Designing a minibinder for a Bosea DUF736 protein

The target is a DUF736 domain-containing protein from unclassified Bosea.

Target sequence: MIDIGSFQQSGDGYVGTLTTLSTTAELTFEPFERQSDKAPDFRILHAGREVGGAWRRQSKAGVAFLSVAIQDPSFPCPVRAALFQPRTPKSKSWPLVWDRSGTRD

Starting binder sequence: SKEGERIYKKVIKKFEELKPKAKTEEEKEAAFIALYQFGVNQFYPGGGPAIDEELFDEFMDPLLDWRNSN

Folding the sequences together gives this model.
């Protein structure tokens, strides 16, 4: 299982942690009204500083998830990920799954 | 597009290969994560623009439905 974070719903947004081998950081997904189709649906905050954004995505069957982008000067590349719904209805944990598309080989 | 269709067939083939091997809920979630990452890598090479975003969405639809099924 290769996830890099765990989040819970908090109000109209999400709160949780980004966890990698070298980083543990509390992040908040704060909703805001979009001014364009390209603007994110959430801004992502760490200690009050904006570090990224998230966009709502939806399958044709109506299954929602978030596309996530996070940047920090300590990252060799921007982190792209997806936030998926909890696997079961009783779980409150939304897994953040690292998007390996930006990795070069 | 032709390249998008080639990639779609490739990711669907991988999905059908991995799906029957996932016997437990833990294996199913691991397979789901692996298939998502494979699909993103194929459709968004190098983290750049999508080769065929519509076909990527067509792949994601059954994948998410499978994840949520019993």
């Amino acid at each position: 299982m290769i996830d890099i974070g765990s989040f819970q719903q908090s109000g109209d947004g999400y709160v949780g942690t980004l966890t990698t081998l070298s980083t543990t950081a509390e992040l908040t997904f704060e909703p805001f009204e979009r001014q364009s189709d390209k603007a994110p649906d959430f801004r992502i905050l760490h200690a009050g500083r904006e570090v990224g954004g998230a966009w709502r995505r939806q399958s044709k069957a109506g299954v929602a998830f978030l596309s996530v982008a996070i940047q920090d000067p300590s990252f060799p590349c921007p982190v792209r990920a997806a936030l998926f719904q909890p696997r079961t209805p009783k779980s409150k944990s939304w897994p953040l799954v690292w998007d390996r598309s930006g990795t070069r080989d | 597009s032709k390249e998008g269709e080639r990639i779609y067939k490739k990711v669907i083939k991988k999905f059908e290969e991995l799906k029957p091997k996932a016997k437990t809920e833990e294996e199913k979630e691991a397979a789901f994560i692996a298939l998502y990452q494979f699909g993103v890598n194929q459709f968004y090479p190098g983290g750049g623009p999508a080769i065929d975003e519509e076909l990527f969405d067509e792949f994601m639809d059954p994948l998410l439905d499978w994840r949520n099924s019993n």

Every structure and binding outcome here comes from computer prediction, and none has been measured.

Round 1. What happens when the binder's loop tyrosine 44 changes to asparagine and, in helix 3, glutamate 58 to aspartate? Prediction: The pair stabilizes the complex and is carried forward. Asp58 keeps the salt bridge to target Lys60, and Asn44 skims target Ser101 as tyrosine did. Elsewhere, binder Gln37 gains contact with target Val97, while binder Glu53 loses its salt bridge to target Arg57. These contacts don't clearly explain the gain.

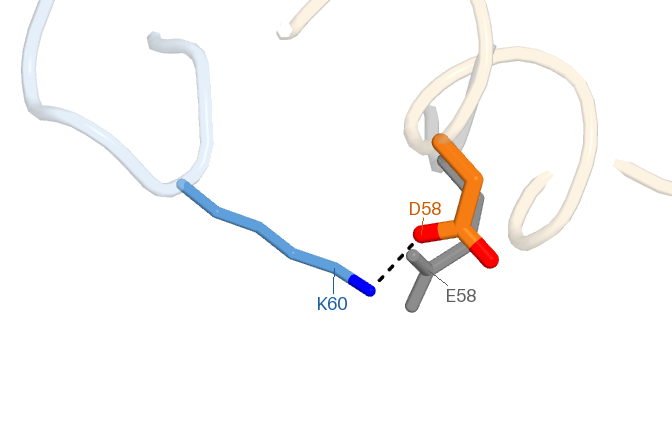
Glutamate 58 to aspartate beside target Lys60, with the old side chain gray, the new one orange and target residues blue. Dashes in these pictures mark polar contacts in a single prediction; the text counts only contacts that most of the models share.

Round 2. How does the best design so far respond to changing leucine 64 to valine, in helix 3? Prediction: Affinity is expected to fall, so leucine stays. Leu64 nestles against target Val63, Phe65 and Phe84, but the shorter valine misses Phe84. That lost hydrophobic contact probably outweighs a new hydrogen bond from binder Asp65 to target Ser59.

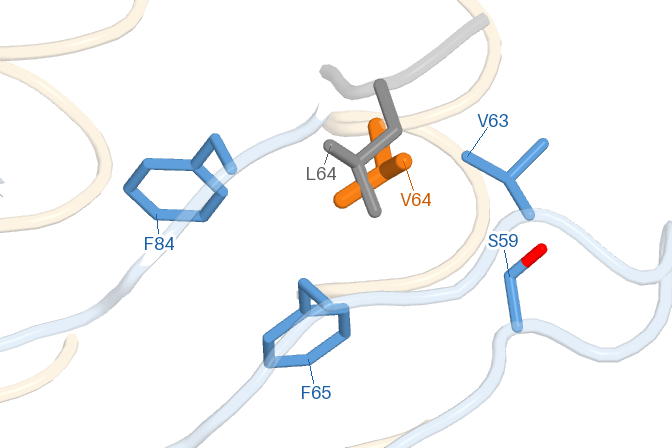
Leucine 64 to valine, with target Val63, Phe65 and Phe84.

Round 3. What about glutamine 37 to asparagine and phenylalanine 38 to tyrosine in helix 2, plus leucine 64 to tyrosine? Prediction: The effect is strongly negative, and the trio is dropped. Gln37 normally hydrogen bonds to the backbone of target Trp98, while Phe38 only grazes target Asp105. Asparagine may fall short, or tyrosine may crowd Leu64's hydrophobic patch, but the variant has no reliable placement to check.

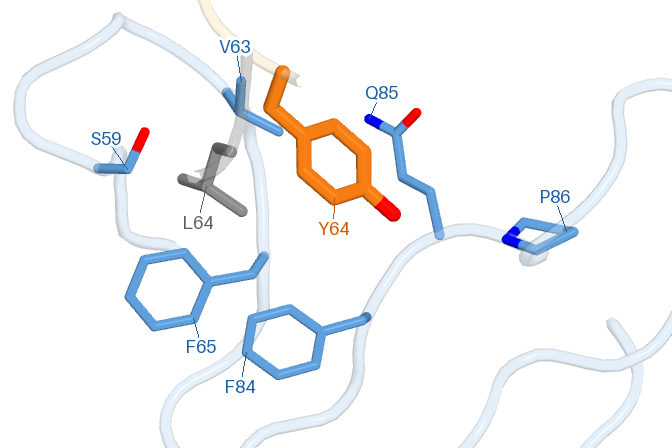
Leucine 64 to tyrosine, with target Val63, Phe65 and Phe84.

Round 4. Suppose helix 2 takes glutamate 29 to leucine and tyrosine 36 to glutamate, and helix 3 takes arginine 67 to lysine? Prediction: The set is very harmful and is discarded. Its binding position is uncertain. Glu29 and Arg67 had both touched target Arg87, and Tyr36 had covered target Ala82, Phe84, Val97 and Asp99. Putting a negative charge on that mostly greasy surface, beside an aspartate, is one plausible cause.

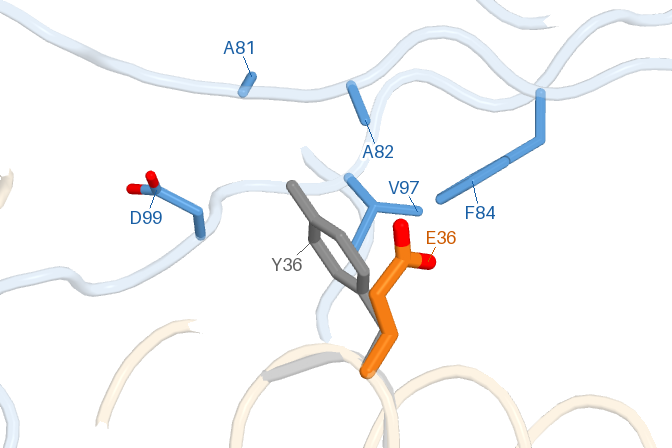
Tyrosine 36 to glutamate, overlaid on the earlier pose, with target Ala82, Phe84, Val97 and Asp99.

Round 5. How do asparagine 41 to tryptophan, in helix 2, and methionine 60 to tryptophan, in helix 3, fare? Prediction: They greatly destabilize the complex, and neither stays. Asn41 had hydrogen bonded to the target backbone at Asp99 and Ser101, and Met60 had brushed target Phe84. Either bulky ring might fit poorly, though the modelled arrangement is too doubtful to tell.

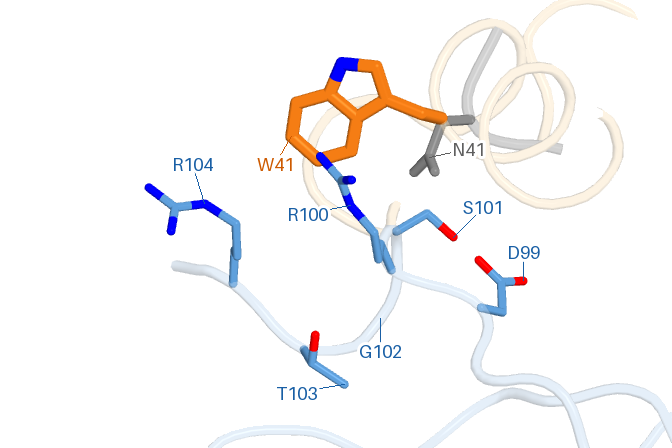
Asparagine 41 to tryptophan, with the target loop from Asp99 to Arg104.

Round 6. What follows from asparagine 44 to threonine with arginine 67 to tyrosine? Prediction: Affinity is much lower, so both are left behind. No dependable complex emerges. Asn44 has little target contact at this stage, whereas Arg67 hydrogen bonds to the backbone of target Gln85 and lies along Arg87, making its replacement the likelier culprit.

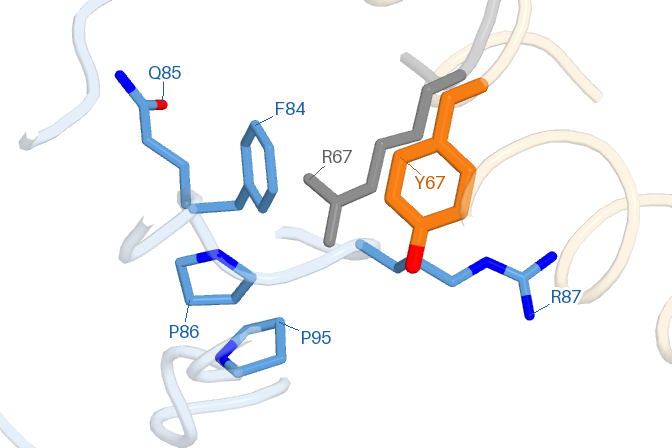
Arginine 67 to tyrosine, with target Gln85, Pro86 and Arg87.

Round 7. And phenylalanine 32 to tryptophan in helix 2, together with asparagine 41 to tyrosine and arginine 67 to histidine? Prediction: Expected affinity drops sharply, and the design stays as it was. The changes put Phe32's contact with target Phe84 at risk, along with the backbone hydrogen bonds made by Asn41 and Arg67. With the binder's position unresolved, no single change can be blamed.

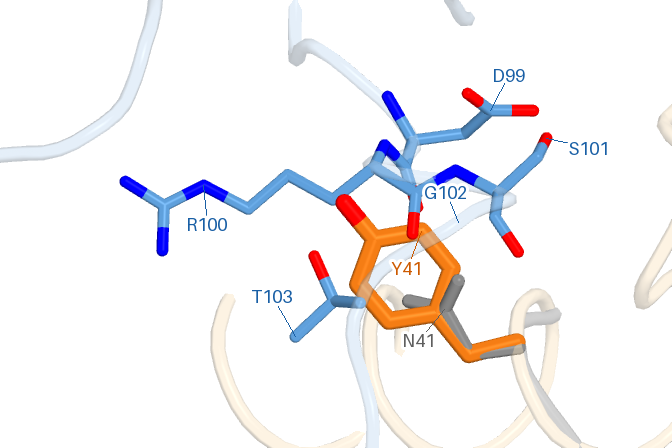
Asparagine 41 to tyrosine, overlaid on the earlier pose, with the target loop from Asp99 to Thr103.

Round 8. What comes of glutamine 37 to arginine, asparagine 44 to phenylalanine and arginine 67 to tyrosine? Prediction: The combination is highly destabilizing and is set aside. It cannot be placed on the target with any certainty. Disturbing both Gln37's hold on target Trp98 and Arg67's on target Gln85 may remove too much anchoring at once.

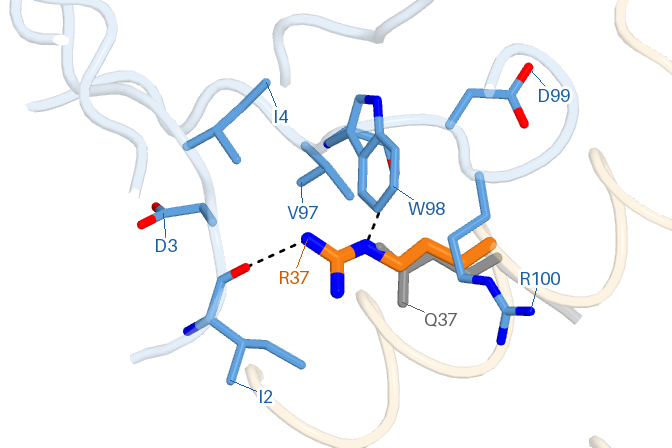
Glutamine 37 to arginine, with target Asp3, Val97, Trp98 and Arg100.

Round 9. What is the effect of leucine 18 to lysine in helix 1, valine 40 to threonine in helix 2, and glycine 46 to asparagine in the following loop? Prediction: It is positive, and all three join the best design so far. Threonine resembles valine in shape but carries a hydroxyl, and Thr40 keeps contact with target Asp99 while adding a hydrogen bond to Arg100's backbone. Binder Asn41 gains a hydrogen bond to target Thr103, and binder Asn44 settles against target Ser101, forming a backbone hydrogen bond with Gly102. Position 18 has no lasting target contact and position 46 very little, so Thr40 is a plausible but unproven source of the gain.

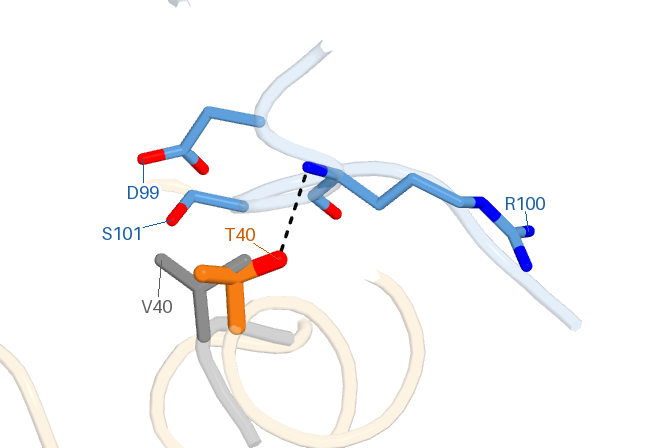
Valine 40 to threonine, with target Asp99, Arg100 and Ser101.

Round 10. How about glutamate 25 to aspartate and isoleucine 33 to glutamine in helix 2, with loop glycine 47 to serine? Prediction: These changes are very harmful and go no further. The resulting placement is unreliable. Glu25 and Gly47 had been marginal to the interface, but Ile33 had rested on target Met1 and Val97, hydrophobic neighbors that a polar glutamine may suit poorly.

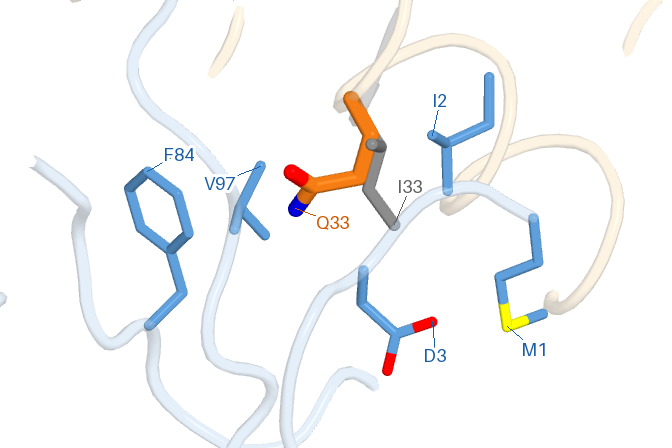
Isoleucine 33 to glutamine, overlaid on the earlier pose, with target Met1 and Val97.

Round 11. Where do threonine 40 to lysine, asparagine 41 to threonine and leucine 64 to valine lead? Prediction: Affinity is lower, and the changes are not kept. Lys40 forms a salt bridge with target Asp99 but gives up the hydrogen bond to Arg100's backbone. Thr41 loses asparagine's bonds to target Arg100 and Thr103, Val64 again misses target Phe84, and binder Tyr36 lets go of target Asp99. The new charge pair apparently cannot cover those losses.

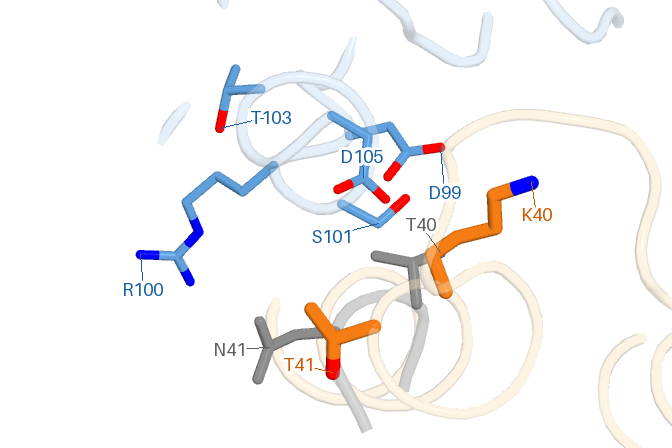
Threonine 40 to lysine and asparagine 41 to threonine, with target Asp99, Arg100 and Thr103.

Round 12. What if glutamine 37 changes to glutamate and arginine 67 to glutamate? Prediction: The complex is severely destabilized, so the originals remain. Both had hydrogen bonded to the target backbone, at Trp98 and Gln85 respectively. Although target arginines lie nearby, glutamate cannot donate hydrogen bonds as they can, which may matter. The variant's structure is too uncertain to confirm this.

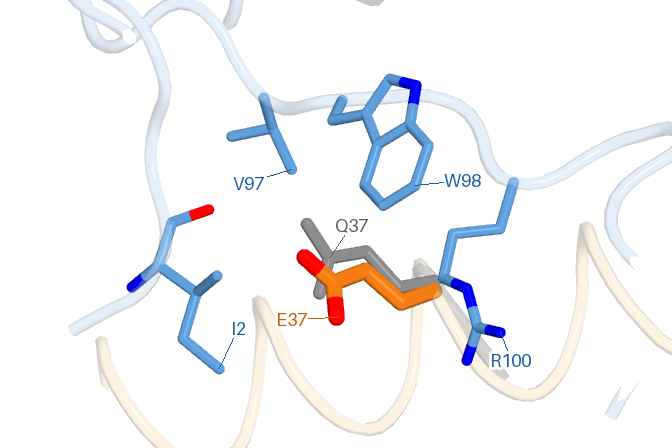
Glutamine 37 to glutamate, overlaid on the earlier pose, with target Val97, Trp98 and Arg100.

Round 13. How do glutamine 37 to arginine and asparagine 44 to phenylalanine perform as a pair? Prediction: They greatly reduce expected affinity and are rejected. Arg37 keeps the bond to target Trp98 and adds a salt bridge to Asp3, but leaves Val97 and Arg100. Phe44 still meets target Ser101, without the backbone bond to Gly102. Binder Thr40 and Asn41 also lose their hydrogen bonds to the target's backbone, suggesting a looser grip on this whole loop.

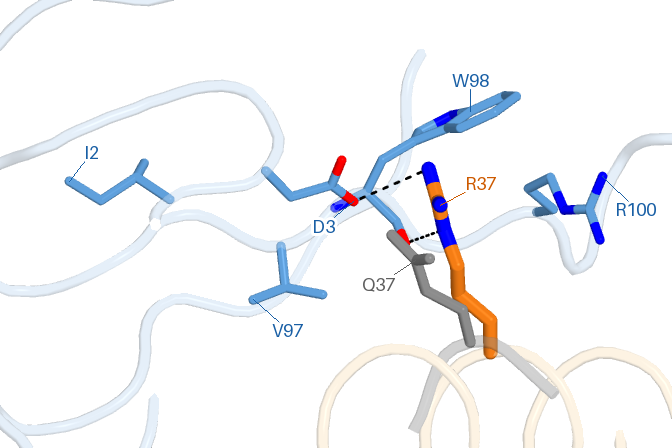
Glutamine 37 to arginine, with target Asp3, Trp98 and Arg100.

Round 14. What do glutamate 29 to lysine, asparagine 46 to lysine and methionine 60 to glutamine do? Prediction: Their effect is strongly negative, and none is retained. All three original residues touch the target only lightly, and the variant finds no convincing position, so contacts explain little. Repulsion between Lys29 and target Arg87 is one possibility.

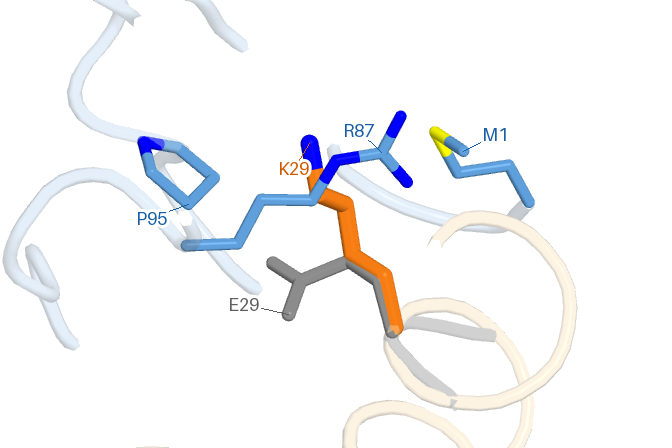
Glutamate 29 to lysine, overlaid on the earlier pose, with target Arg87 and Pro95.

Round 15. What if glutamate 29 to lysine comes with glutamine 37 to threonine? Prediction: Affinity is far lower, and this pair is dropped. Its docking is doubtful. Besides the possible repulsion from target Arg87, threonine may be too short to reproduce Gln37's contacts with target Val97, Trp98 and Arg100.

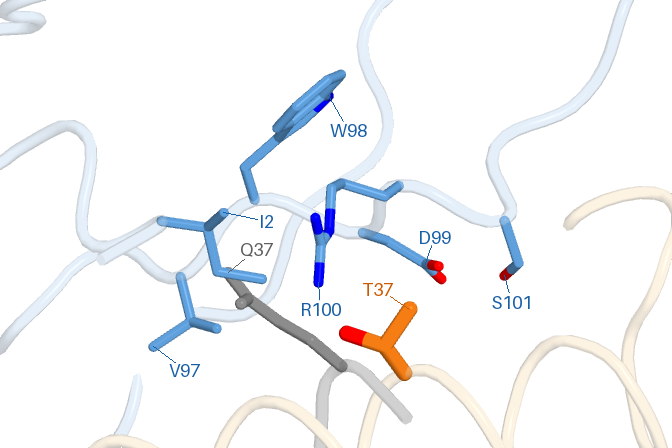
Glutamine 37 to threonine, with target Val97, Trp98 and Arg100.

Round 16. What does glutamine 37 to aspartate do alone? Prediction: It is very harmful, so glutamine stays. Asp37 touches target Ile2 and forms a salt bridge with Arg100, but loses Val97 and the hydrogen bond to Trp98. Binder Thr40 and Asn41 lose their bonds to target Arg100's backbone too. This suggests that Gln37's long, neutral amide helps seat its neighbors.

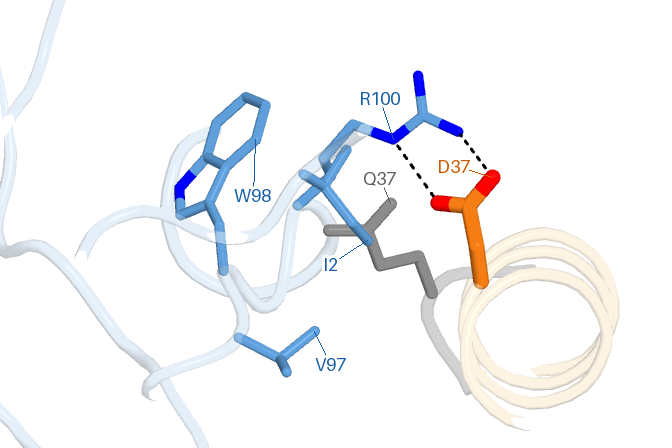
Glutamine 37 to aspartate, with target Ile2, Trp98 and Arg100.

Round 17. What does asparagine 41 to glutamine do alone? Prediction: It greatly stabilizes the complex and is kept. Gln41 gives up some of asparagine's hydrogen bonds, but retains the one to target Thr103's backbone and lies against Arg100, Thr103, Arg104 and Asp105. The extra methylene probably lets a slender, flexible amide reach more of this polar loop.

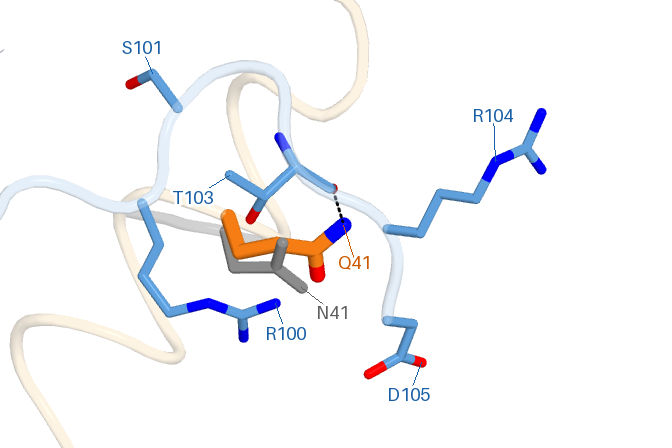
Asparagine 41 to glutamine, with target Arg100, Thr103, Arg104 and Asp105.

The best design overall comes from round 17 and carries Lys18, Thr40, Gln41, Asn44, Asn46 and Asp58. Its interface is confidently modelled, and its predicted affinity is far higher than the starting binder's.

Final binder sequence: SKEGERIYKKVIKKFEEKKPKAKTEEEKEAAFIALYQFGTQQFNPNGGPAIDEELFDDFMDPLLDWRNSN

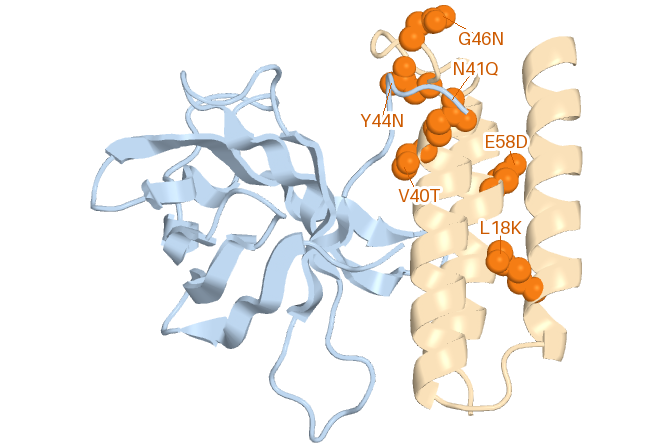
The final complex, with the target pale blue, the binder pale orange and side chains that differ from the start as orange spheres.

What does this target want from a binder? The predictions favor hydrophobic cover for target Phe84 and its surroundings, supplied by binder Phe32, Ile33, Tyr36, Met60 and Leu64, with position 64 long enough to reach Phe84. Along the target stretch from Trp98 to Asp105, they favor neutral polar residues that hydrogen bond to the backbone: binder Gln37, Thr40, Gln41 and Asn44. At the edges, binder Asp58 and Asp61 engage target Lys60, while binder Arg67 holds the backbone of target Gln85.

The clearest evidence, from single changes, favors glutamine over aspartate at 37, glutamine over asparagine at 41 and leucine over valine at 64. More tentatively, since these changes came in groups, the predictions argue against aromatic rings at 41, polar replacements for Ile33 or Tyr36, lysine at 29 and replacing Arg67. They also argue against gaining a salt bridge at the expense of hydrogen bonds to the target's backbone.